# Designing a nanobody against LAMTOR5

The target is late endosomal/lysosomal adaptor and MAPK and MTOR activator 5 (LAMTOR5) from Parachela, possibly a single domain of it. Its site combines a helical surface with nearby strands and loops.

Target sequence: MEAQLEKNIREVMNQPQVTGAMCIDRKGLCLTAKGNADSSAAGFLSEISKFANQIVSSDGDSPVVALEYSKSQILLKGGESVCTVIYKEKQQK

Starting nanobody: QVQLQESGGGLVQAGGSLRLSCAASGSSSPIDDWGWYRQAPGKQREFVAISVGTLTFVAGSVKGRFTISRDNAKNTVYLQMNSLEPEDTAVYYCNVIYDIKSYWGQGTQVTVSA

Modelled complex:
Amino acid sequence: MEAQLEKNIREVMNQPQVTGAMCIDRKGLCLTAKGNADSSAAGFLSEISKFANQIVSSDGDSPVVALEYSKSQILLKGGESVCTVIYKEKQQK
Amino acid sequence: QVQLQESGGGLVQAGGSLRLSCAASGSSSPIDDWGWYRQAPGKQREFVAISVGTLTFVAGSVKGRFTISRDNAKNTVYLQMNSLEPEDTAVYYCNVIYDIKSYWGQGTQVTVSA
């Protein structure tokens, strides 16, 4: 599992505008982080993802949550065992 | 750089109430992502409550007893803690996410005596 998580994170880091990524376990502990991902935010971000999953009517698929900032965004998606977090830069000026 | 200052902690008997405050400074834009965490001696830091936009959520262990609220004009978040139990004894930390960065306060001690 750890080797597959590391491979997936490396592939995400190669995508355009991605500046960071991390995976968070069910207890809010950061399992792996790359780039400008901020592991000290892991608890906050994982709880947001859990809330989104509870609020949105679900047929077994977790929503993607976007936290928007002036030049950047954070994307969250919960899974069965991990919450995946992607940090991206926006293209605008 | 955002700076956070918690206040309102102290010693209280079981069944009592406290209101914690966390004032933020150093942001040029409104902070919209606020959280409260706590850490008891020898334990991992745990989630207590978050406020993101108009949404709030509290941990199951404090649901019905703790309420998170905020005052955007004062750039401040609050944690109203009612029906306190000795198990609520911990250092309580304010946490924000501002412009993708996470910021933490130094914490305020809450002690609940039997």

All structures here are models, and the effects on binding are predicted from them rather than measured. Numbering is sequential along each chain, not by an antibody scheme. Each trial changes the reference, the best design so far. Changed residues belong to the binder, and the residues they touch to the target.

## Trial 1: Gly35 to Met, Leu55 to Ile

Q: In CDR1, Gly35 grazes the target's Phe44, while Leu55 in CDR2 has no stable contact. What do Met35 and Ile55 do?

A: They are predicted to weaken binding greatly, and no reliable pose emerges. Methionine may crowd Phe44, but either change could be responsible.

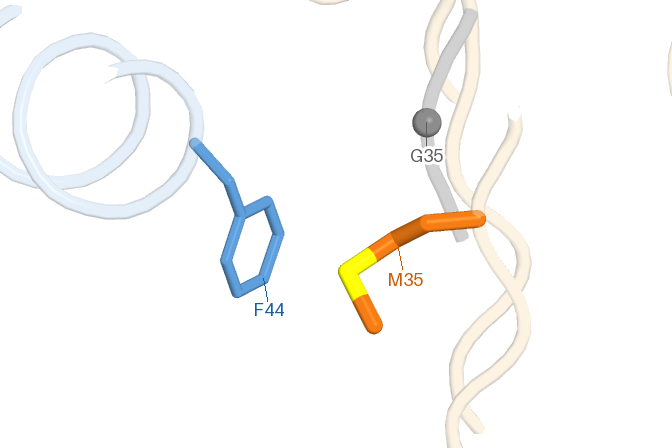
Gly35 to Met near Phe44, with the old residue gray, the new one orange and target residues blue. Each close-up shows one of several predicted models, with close polar atoms joined by dashes; some don't hold up in repeat predictions, and the text doesn't count them.

## Trial 2: Phe57 to Arg

Q: Phe57 in CDR2 rests against the target's Phe51. How does arginine compare?

A: Predicted binding weakens. Arg57 still touches Phe51 and forms a salt bridge with Glu47, which may not repay the cost of pulling charged groups away from water.

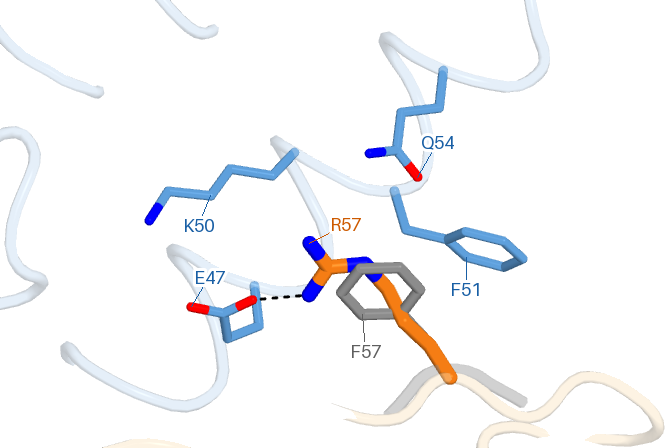
Phe57 to Arg, with target Glu47 and Phe51.

## Trial 3: Gly35 to Lys, Asp99 to Phe

Q: Gly35 brushes Phe44, and Asp99 in CDR3 brushes Tyr69 and Ser70. What follows from Lys35 with Phe99?

A: A large loss of binding is predicted, with no dependable pose. Position 35 may lack room for long side chains, though it never changes alone.

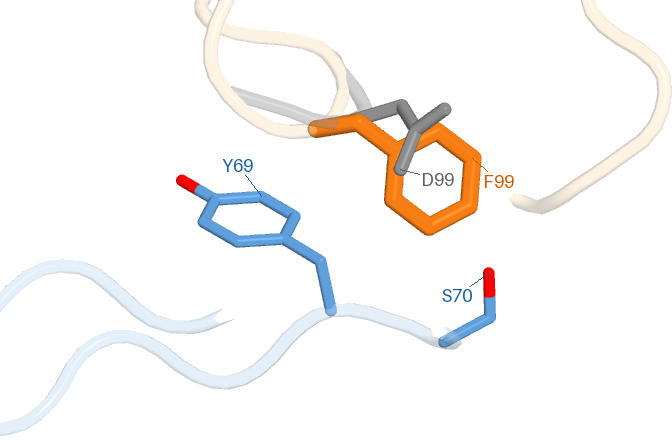
Asp99 to Phe, overlaid on the earlier pose beside target Tyr69 and Ser70.

## Trial 4: Ser102 to Gln

Q: Ser102 in CDR3 touches Ala41 and makes a backbone hydrogen bond to Asp38. Does glutamine suit this spot?

A: It is predicted to weaken binding sharply, leaving the pose uncertain. Its polar amide may sit poorly beside nonpolar Ala41.

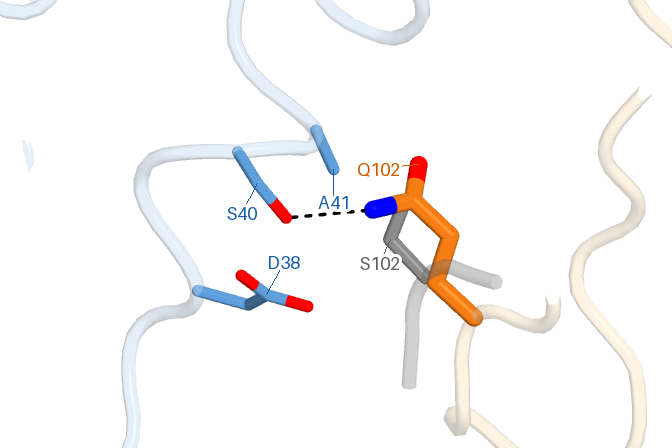
Ser102 to Gln, with target Asp38, Ser40 and Ala41.

## Trial 5: Ser102 to Leu

Q: What if the same serine, against Asp38 and Ala41, becomes leucine?

A: This is predicted to strengthen binding, and Leu102 enters the reference. It keeps both contacts and reaches Phe44, although the binder's Asp33 and Val52 leave that ring. Covering nonpolar surface probably explains the gain.

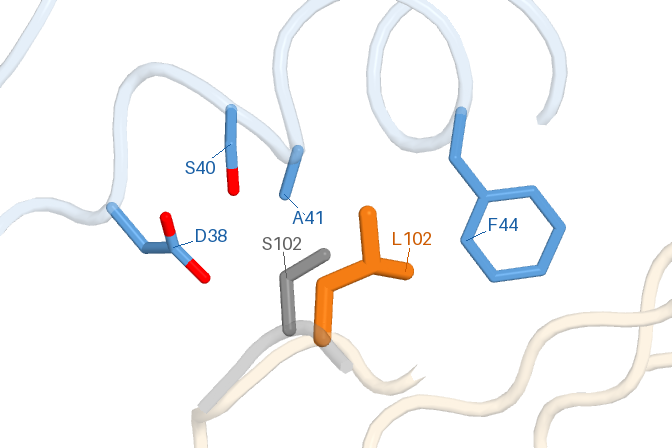
Ser102 to Leu, with target Asp38, Ala41 and Phe44.

## Trial 6: Leu102 to Val

Q: Leu102 bonds to Asp38 and lies against Ala41 and Phe44. How does valine fare?

A: Predicted binding falls steeply, and the model finds no convincing pose. Valine is shorter and branches next to the backbone, so being nonpolar is apparently not enough.

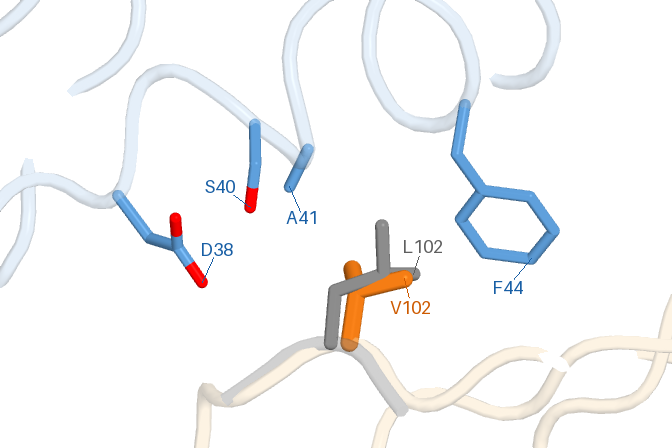
Leu102 to Val, with target Asp38, Ala41 and Phe44.

## Trial 7: Thr56 to Ser, Phe57 to Ala

Q: In CDR2, Thr56 skims Phe51, and Phe57 now touches both Glu47 and Phe51. What happens with Ser56 and Ala57?

A: The pair is predicted to strengthen binding, and both are carried forward. Ala57 still meets Phe51, Ser56 has no lasting contact, and the binder's Tyr37 loses its hydrogen bond to Phe44's backbone. Less bulk may let the loop settle, but neither change can be credited alone.

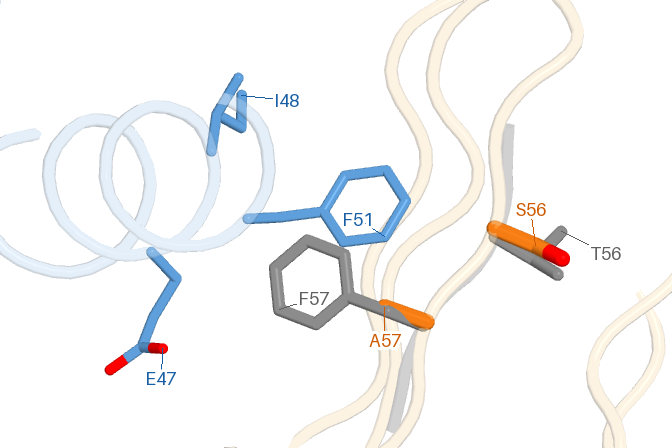
Phe57 to Ala and Thr56 to Ser, with target Glu47 and Phe51.

## Trial 8: Ile97 to Leu

Q: Ile97 in CDR3 nestles against Phe44, Leu45 and Tyr69. What does its isomer leucine do?

A: Binding is predicted to weaken greatly. Leu97 retains only Phe44, and gains at the binder's Asp33, Tyr37 and Ile50 do not compensate. This hydrophobic patch seems to require isoleucine's shape.

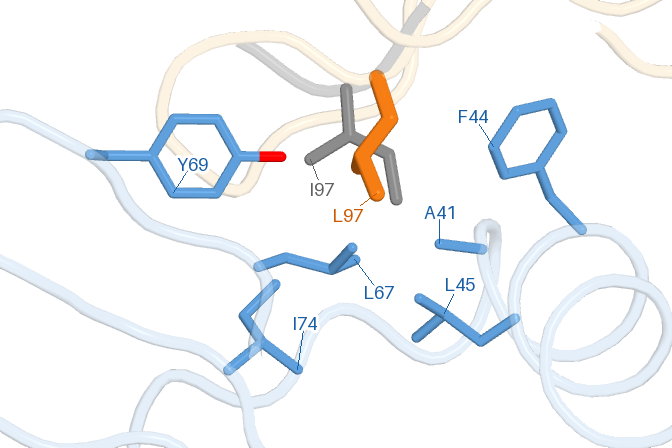
Ile97 to Leu, with target Phe44, Leu45 and Tyr69.

## Trial 9: Ile50 to Ser

Q: Ile50 in CDR2 contacts the rings of Phe44 and Phe51. What is the effect of serine?

A: The prediction is far weaker binding, without a trustworthy pose. A small polar side chain probably leaves these rings poorly covered.

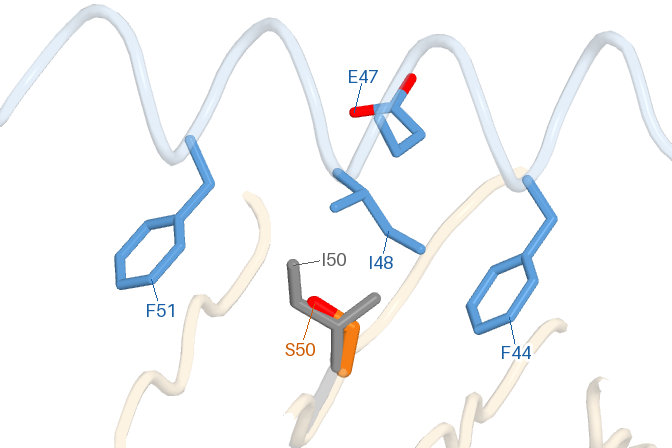
Ile50 to Ser, overlaid on the earlier pose beside target Phe44 and Phe51.

## Trial 10: Leu102 to Phe

Q: Leu102 meets Asp38, Ala41 and Phe44. How does an aromatic ring do here?

A: It is predicted to weaken binding. Phe102 touches Ser40, Ala41 and Phe44 but loses the bond to Asp38, perhaps because its bulk displaces the backbone. The binder's Tyr37 regains its bond to Phe44, while its Asn95 loses touch with that residue.

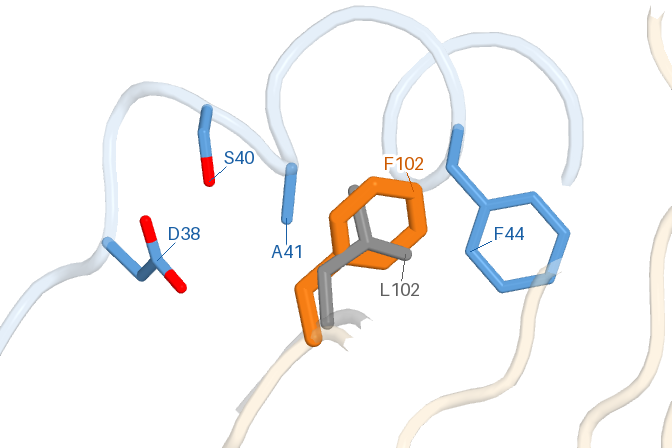
Leu102 to Phe, with target Asp38, Ser40, Ala41 and Phe44.

## Trial 11: Ile97 to Trp

Q: What if Ile97, amid Phe44, Leu45 and Tyr69, becomes tryptophan?

A: Much weaker binding is predicted, and no pose is reliable. The double ring is probably too large for a space suited to isoleucine.

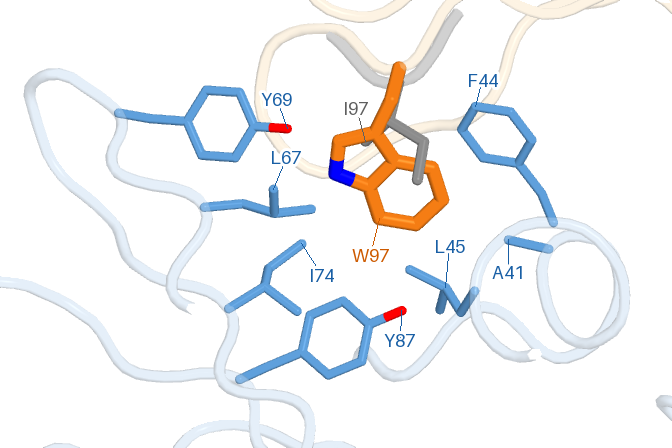
Ile97 to Trp, with target Phe44, Leu45 and Tyr69.

## Trial 12: Ser56 to Thr, Ala57 to Arg

Q: Ser56 has no regular partner, and Ala57 touches Phe51. How do Thr56 and Arg57 compare?

A: Together they are predicted to weaken binding greatly, and the pose shifts. Thr56 grazes Phe51, while Arg57 touches it and pairs with Glu47. As in trial 2, the salt bridge comes with a loss, although here threonine may contribute.

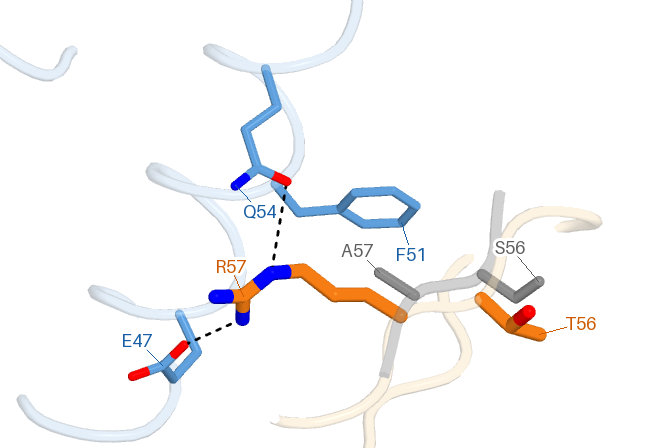
Ala57 to Arg and Ser56 to Thr, with target Glu47 and Phe51.

## Trial 13: Ser56 to Phe, Ile100 to Val

Q: Ser56 has no stable contact, whereas Ile100 in CDR3 sits against Tyr69, Ile74 and Tyr87. What do Phe56 and Val100 bring?

A: Predicted binding stays about level, so the reference stands. Phe56 finds no partner and Val100 keeps isoleucine's, while the binder's Leu102 leaves Phe44. Both changes seem tolerated, unless their effects cancel.

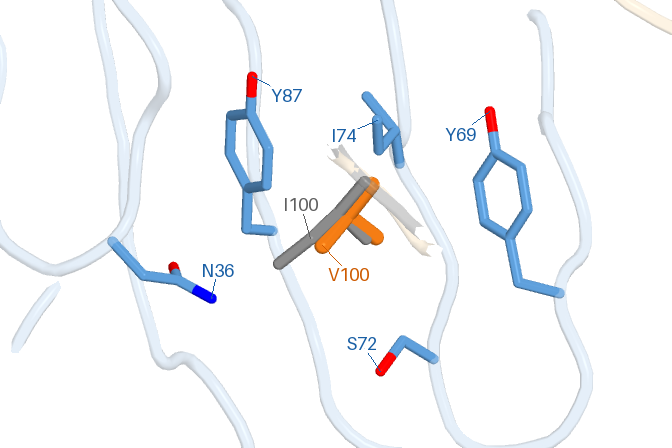
Ile100 to Val, with target Tyr69, Ile74 and Tyr87.

## Trial 14: Asp33 to Glu, Leu102 to Met

Q: Asp33 in CDR1 hydrogen-bonds to Tyr69, and Leu102 meets Asp38, Ala41 and Phe44. What comes of Glu33 with Met102?

A: Little change in binding is predicted, and neither is kept. Glu33 preserves the bond and reaches Leu67, Met102 matches leucine's contacts, and the binder's Tyr37 bonds to Phe44 again. Each replacement probably preserves the chemistry that matters.

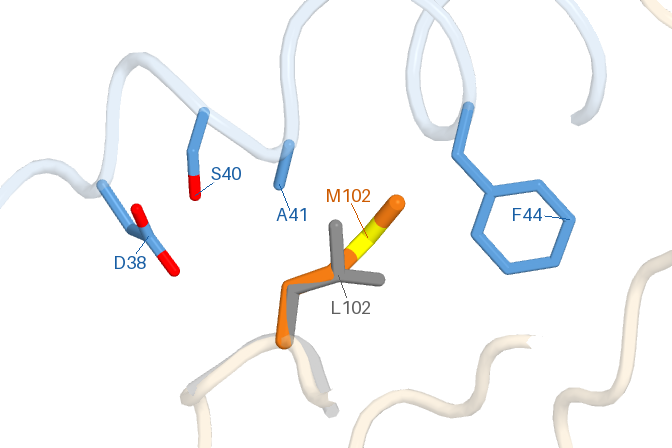
Leu102 to Met, with target Asp38, Ala41 and Phe44.

## Trial 15: Ile50 to Leu

Q: Ile50 lies against Phe44 and Phe51. What does moving its branch point do?

A: Leu50 is predicted to strengthen binding and joins the reference. It touches Phe44, Glu47 and Ile48, giving up Phe51. Elsewhere in the binder, Tyr37 recovers its bond to Phe44 and Leu55 reaches Ala52, while Leu102 leaves Phe44. Leucine may seat CDR2 more snugly along the helix.

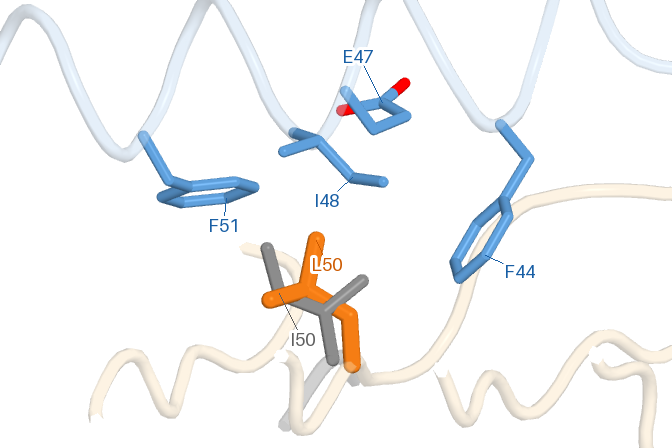
Ile50 to Leu, with target Phe44, Glu47, Ile48 and Phe51.

## Trial 16: Asp99 to Leu

Q: Asp99 makes only glancing contact with Tyr69. How does leucine fare?

A: It is predicted to weaken binding greatly. The binder takes a different pose, in which Leu99 has no stable contact. Aspartate's contacts do not explain this; it may help shape CDR3.

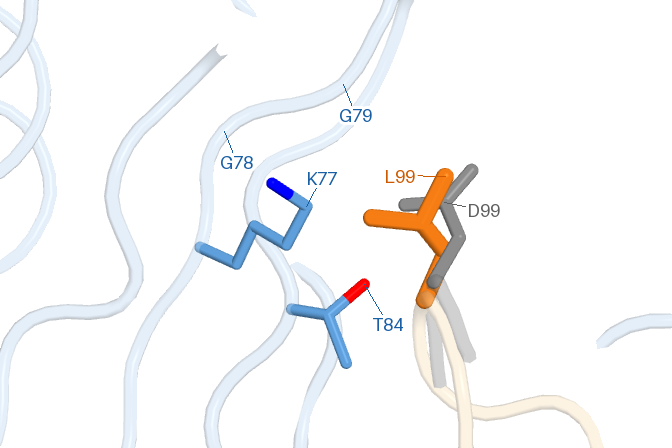
Asp99 to Leu, with the old binder overlaid on the new pose near target Lys77, Gly78, Gly79 and Thr84.

## The resulting design

The best design comes from trial 15 and carries Ile50 to Leu, Thr56 to Ser, Phe57 to Ala and Ser102 to Leu. Its interface is confidently modelled, and it is predicted to bind far more strongly than the start.

Final nanobody: QVQLQESGGGLVQAGGSLRLSCAASGSSSPIDDWGWYRQAPGKQREFVALSVGTLSAVAGSVKGRFTISRDNAKNTVYLQMNSLEPEDTAVYYCNVIYDIKLYWGQGTQVTVSA

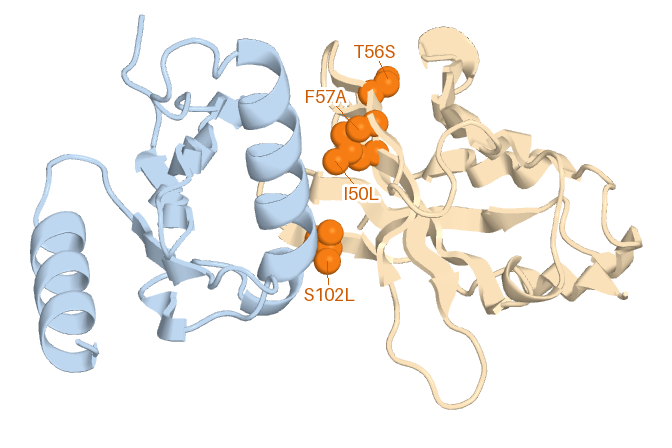
The final complex, with the target pale blue, the binder pale orange and changed side chains as orange spheres.

## What this target wants

The predictions favor closely fitted nonpolar side chains around the target's Phe44: isoleucine at binder position 97, leucine at 50, and leucine or perhaps methionine at 102, whose backbone bonds to Asp38. Isoleucine, or possibly valine, at 100 covers the target's Tyr69, Ile74 and Tyr87. The binder's Phe47, Leu55 and Ala57 meet Phe51, with the small Ser56 and Ala57 favored as a pair. Hydrogen bonds run from the binder's Asp33 to Tyr69 and from its Tyr37 to Phe44's backbone.

The predictions argue against arginine at 57 despite its salt bridge, serine at 50, leucine or tryptophan at 97, and glutamine, valine or phenylalanine at 102. They favor keeping Asp99 and, less certainly, Gly35. Shape appears to matter as much as hydrophobicity, since the same isoleucine to leucine change helps predicted binding at 50 and badly harms it at 97.